Biochemist: The target is a GyrI-like small molecule binding domain-containing protein from the Terrabacteria group: MEFLTIEEGLCVQCMHIGPFDDEPGTIARMDQYLLENGYENDFSKERFHHEIYLSDARRVAPEKWRTVIRHPIK

The starting nanobody, numbered sequentially along its chain, is: QVQLVESGGGLVQPGGSLRLSCAASGFSVSNAAMTWVRQAPGKGPEWIATINYYGEIFYDDSTKGRFTISRDNAKNTLYLQMTSLKPEDTALYYCAKGGPLGSPGSLDAFAYRGPGTQVTVSS

Structural biologist: All the structures and outcomes here are computed predictions, untested by experiment.

Biochemist: What does Y112D in the binder's CDR3 do?

Structural biologist: It gives a predicted loss against the starting design, our reference. Neither version is placed reliably on the target, so contacts cannot explain the loss.

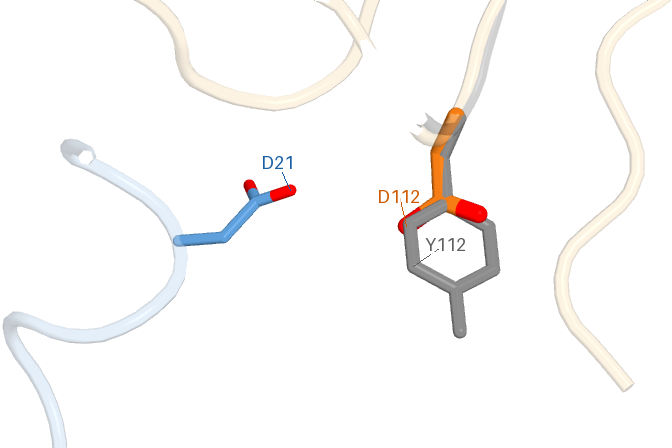
Y112D near target Asp21, with the old binder overlaid on the new pose, the old side chain gray, the new orange and target residues blue. The close-ups each come from a single predicted structure, whose polar contacts are dashed; a bond that most other predictions lack is treated as absent in the text.

Biochemist: And Y53D with F58I, in CDR2?

Structural biologist: This mutant underperforms in silico. Two aromatic rings go at once, and with no dependable pose I cannot blame either mutation.

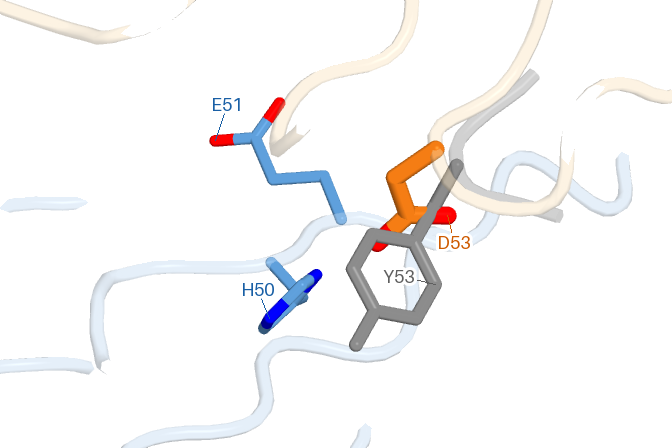
Y53D near target His50 and Glu51, with the old binder overlaid.

Biochemist: What about N52L in CDR2 with G102Y in CDR3?

Structural biologist: The pair is predicted to be deleterious. Both add hydrophobic surface, but the binder's placement remains uncertain.

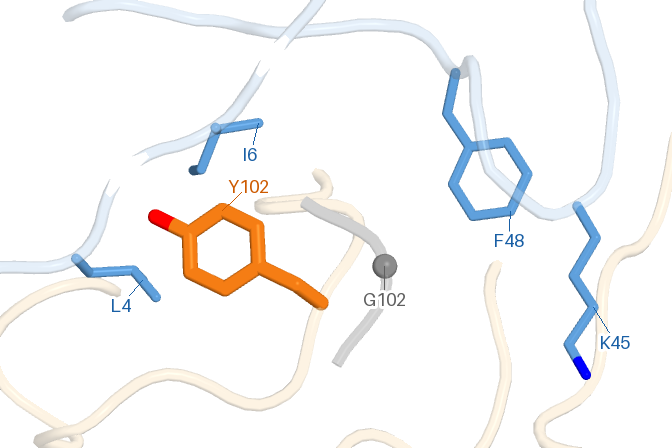
G102Y with target Leu4, Ile6, Lys45 and Phe48.

Biochemist: How about Y53A with F58Y?

Structural biologist: That is a predicted loss. One CDR2 ring disappears and another gains a hydroxyl, with no trustworthy pose to interpret.

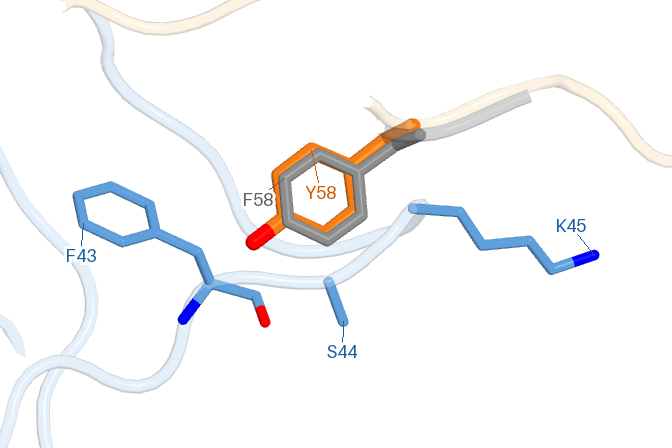
F58Y with target Phe43, Ser44 and Lys45.

Biochemist: And Y54K in CDR2?

Structural biologist: It underperforms in silico, so the starting design remains the reference. A flexible cation replaces an aromatic ring, and the pose is still unresolved.

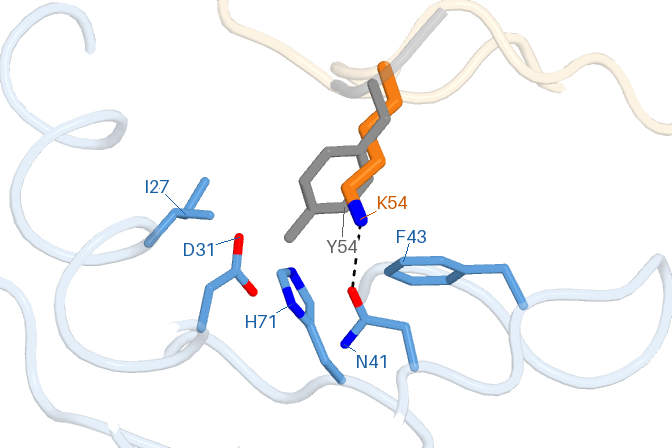
Y54K with target Ile27, Asp31, Asn41, Phe43 and His71.

Biochemist: What happens with S103G in CDR3?

Structural biologist: It is a predicted gain and becomes the reference. A credible pose emerges, although binder Gly103 only grazes target Glu46. Glycine may help by allowing a loop shape that serine disfavors.

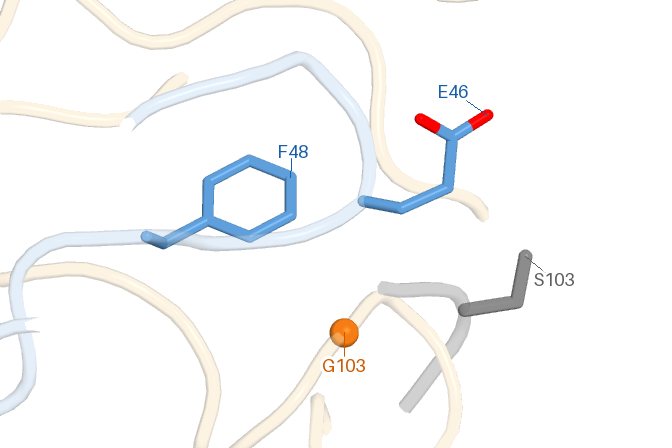
S103G near target Glu46 and Phe48, with the old binder overlaid.

Biochemist: And N52T on that background?

Structural biologist: It is predicted to be deleterious and is dropped. Binder Asn52 only brushes target Phe43, yet threonine leaves the pose uncertain again. So faint a contact hardly explains that.

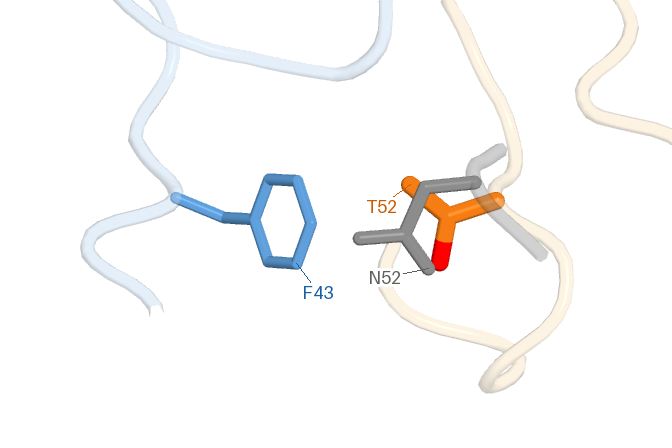
N52T with target Phe43.

Biochemist: What about S28F in CDR1 with L101I in CDR3?

Structural biologist: Together they are predicted to be neutral, so the reference stays. Binder residue 28 keeps its backbone hydrogen bond to target Asp21, and the new ring rests against that aspartate. Binder Leu101 contacts target Ile6, Glu8 and His50, whereas isoleucine finds no lasting partner. The effects might offset each other.

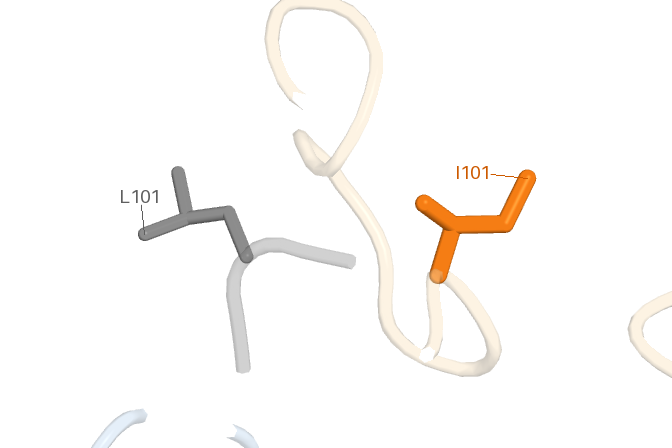
L101I with the old binder overlaid and no target residue close enough to draw.

Biochemist: What does G102S do?

Structural biologist: It outperforms the reference in silico and is carried forward. Binder Gly102 only skims target Ile6 and Glu46, while serine sits against target Glu51 and hydrogen-bonds to its backbone. Binder Gly103 gains backbone-to-backbone bonds with target Glu51 and Tyr53, and binder Gly105 with that same tyrosine, though binder Ala111 loses its packing there. Serine seems to align CDR3 along the target's strand, satisfying its backbone polar groups.

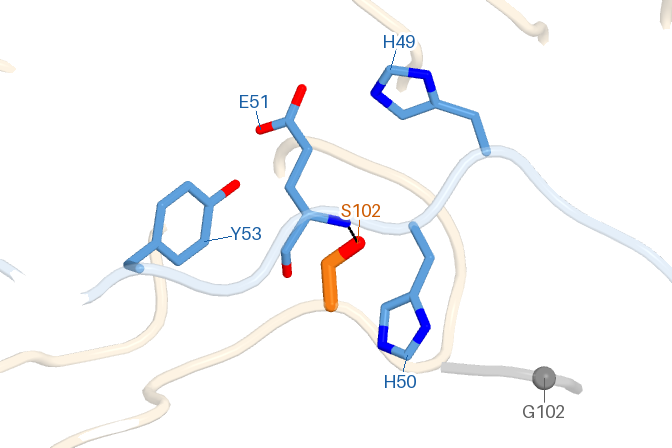
G102S near target His49, His50, Glu51 and Tyr53, with the old binder overlaid.

Biochemist: And S30I in CDR1 with T50V in CDR2?

Structural biologist: The pair is predicted to be beneficial, and both join the reference. Binder residue 30 has no persistent target contact either way. Binder residue 50 lies against target Phe48 before and after, and replacing a hydroxyl with a methyl may suit that ring. Elsewhere, binder Tyr54 gains a hydrogen bond to target Asn41, and binder Leu101 stops packing against target His50. Neither mutation can be credited alone.

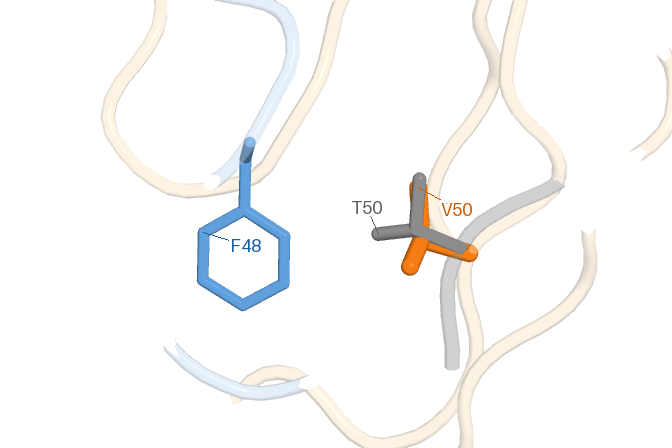
T50V with target Phe48.

Biochemist: What about the reversal S102G?

Structural biologist: It gives a large predicted loss, so serine stays. The hydrogen bond and packing with target Glu51 vanish, leaving a glancing contact with target His50. Binder Gly103 also loses its backbone bonds to the strand, and binder Leu101 leaves target Ile6. This supports the idea that serine holds its neighbors in register.

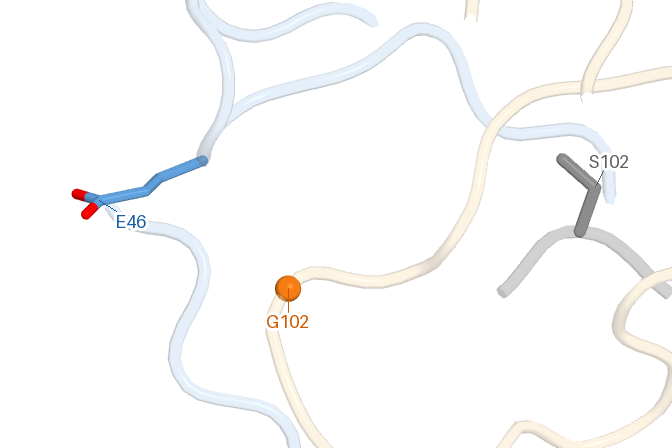
S102G near target Glu46, with the old binder overlaid.

Biochemist: How does Y54K fare with L101G?

Structural biologist: The mutant underperforms in silico. Binder Tyr54 nestles among target Ile27, Asp31, Phe43 and His71, hydrogen-bonding to Asp31 and Asn41; lysine keeps only the Asn41 bond. Glycine at binder position 101 gives up packing with target Ile6 and a backbone bond to target His50. Binder Tyr53 shifts from target Pro24 toward Phe43, His49 and His71, and binder Asn31 loses its bond to target Asp21. Either mutation could be responsible.

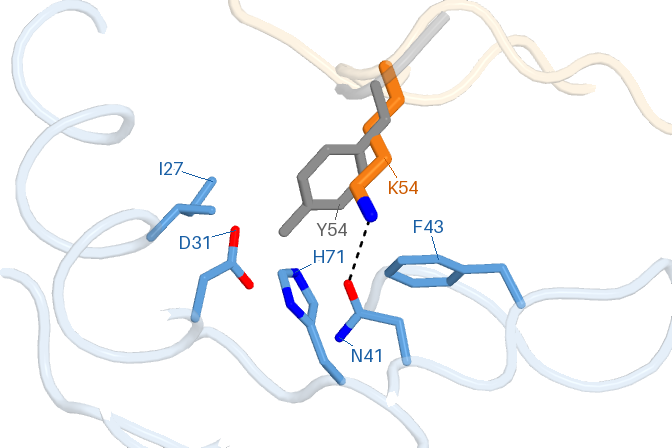
Y54K with target Ile27, Asp31, Asn41, Phe43 and His71.

Biochemist: And G105M in CDR3?

Structural biologist: It is predicted to be strongly deleterious. Methionine keeps the backbone bond with target Tyr53 and adds packing against target Ile52 and Leu54. However, binder Ser106 loses its hydrogen bond and packing with that leucine, and binder Leu101 trades packing with target Ile6 for His50. The added bulk probably displaces the surrounding loop.

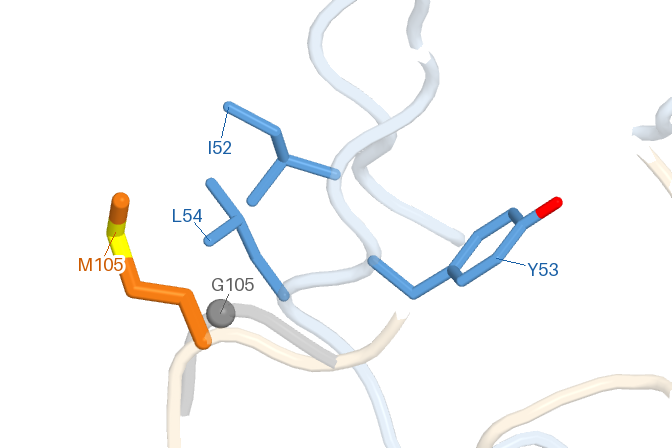
G105M with target Ile52, Tyr53 and Leu54.

Biochemist: What about G55D in CDR2?

Structural biologist: It is predicted to be neutral and is not kept. Neither residue engages the target consistently, which may explain the tolerance, although binder Tyr54 loses contact with target Ile27.

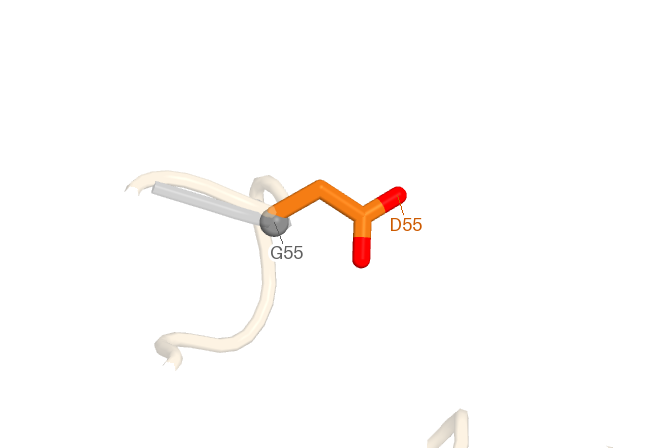
G55D, with no target residue close enough to draw.

Biochemist: What does L101Y do?

Structural biologist: It brings a large predicted loss. Tyrosine lies against target Ile6 and His50, but leucine's backbone hydrogen bond to His50 is gone. Binder Val2 also loses packing with target Trp65, binder Tyr54 its bond to target Asn41, and binder Lys97 its backbone bond to target Tyr53. The larger ring may unsettle the whole interface.

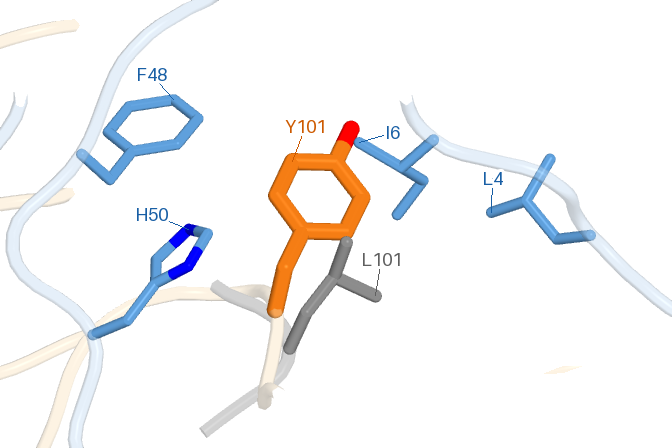
L101Y with target Leu4, Ile6, Phe48 and His50.

Biochemist: And S28T?

Structural biologist: It performs about level in silico, leaving the reference unchanged. Threonine retains the backbone bond to target Asp21 and adds a side-chain bond, while binder Asn31 loses its own bond to that aspartate. It looks like an even exchange.

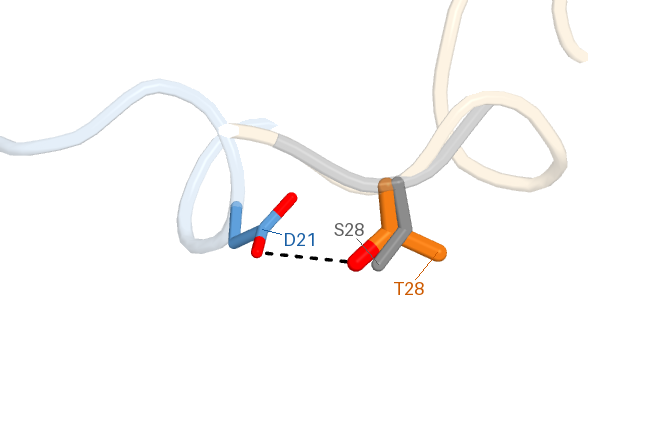
S28T with target Asp21.

Biochemist: How about G103Y?

Structural biologist: It is predicted to be deleterious. Tyrosine gains packing against target Ile52, as does binder Leu101 against target His50, but glycine's backbone bonds with target Glu51 and Tyr53 disappear. The packing apparently cannot replace that pairing.

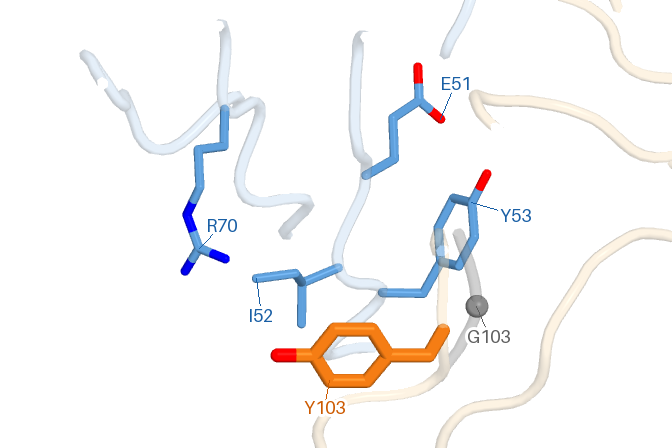
G103Y with target Glu51, Ile52, Tyr53 and Arg70.

Biochemist: Which design is best overall?

Structural biologist: The one carrying S30I, T50V, G102S and S103G. It far outperforms the start in silico, with moderate confidence in its predicted interface. Its sequence is: QVQLVESGGGLVQPGGSLRLSCAASGFSVINAAMTWVRQAPGKGPEWIAVINYYGEIFYDDSTKGRFTISRDNAKNTLYLQMTSLKPEDTALYYCAKGGPLSGPGSLDAFAYRGPGTQVTVSS

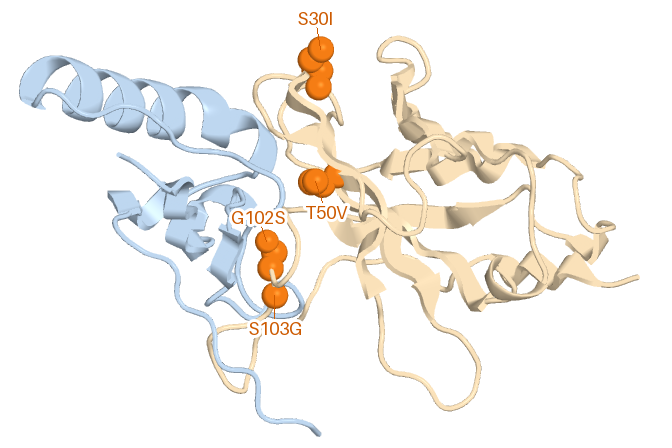
The final complex, with the target pale blue, the binder pale orange and side chains that differ from the start as orange spheres.

Biochemist: So what does this target want from a binder?

Structural biologist: The predictions favor a CDR3 whose backbone pairs with the target from His49 to Tyr53. In the binder, that means serine at 102 for a compact hydrogen bond, glycine at 103 and 105, apparently for close approach, and leucine at 101 against target Ile6.

They also favor hydrophobic cover for target Phe48, supplied by binder Trp47, Val50 and Pro100, though the valine's benefit is seen only alongside Ile30. Binder Tyr54 offers both a ring for packing and a hydroxyl for polar partners. Binder Lys97 forms modelled salt bridges with target Glu23 and Glu51, and binder Asp61 with target Lys45, but no mutant tests these. Binder positions 28 and 55 appear tolerant.

The predictions argue against stripping the binder's aromatics at 54 and 112, removing the serine at 102, or adding bulk at 101, 103 or 105, where new packing comes at the cost of hydrogen bonds along the target's strand.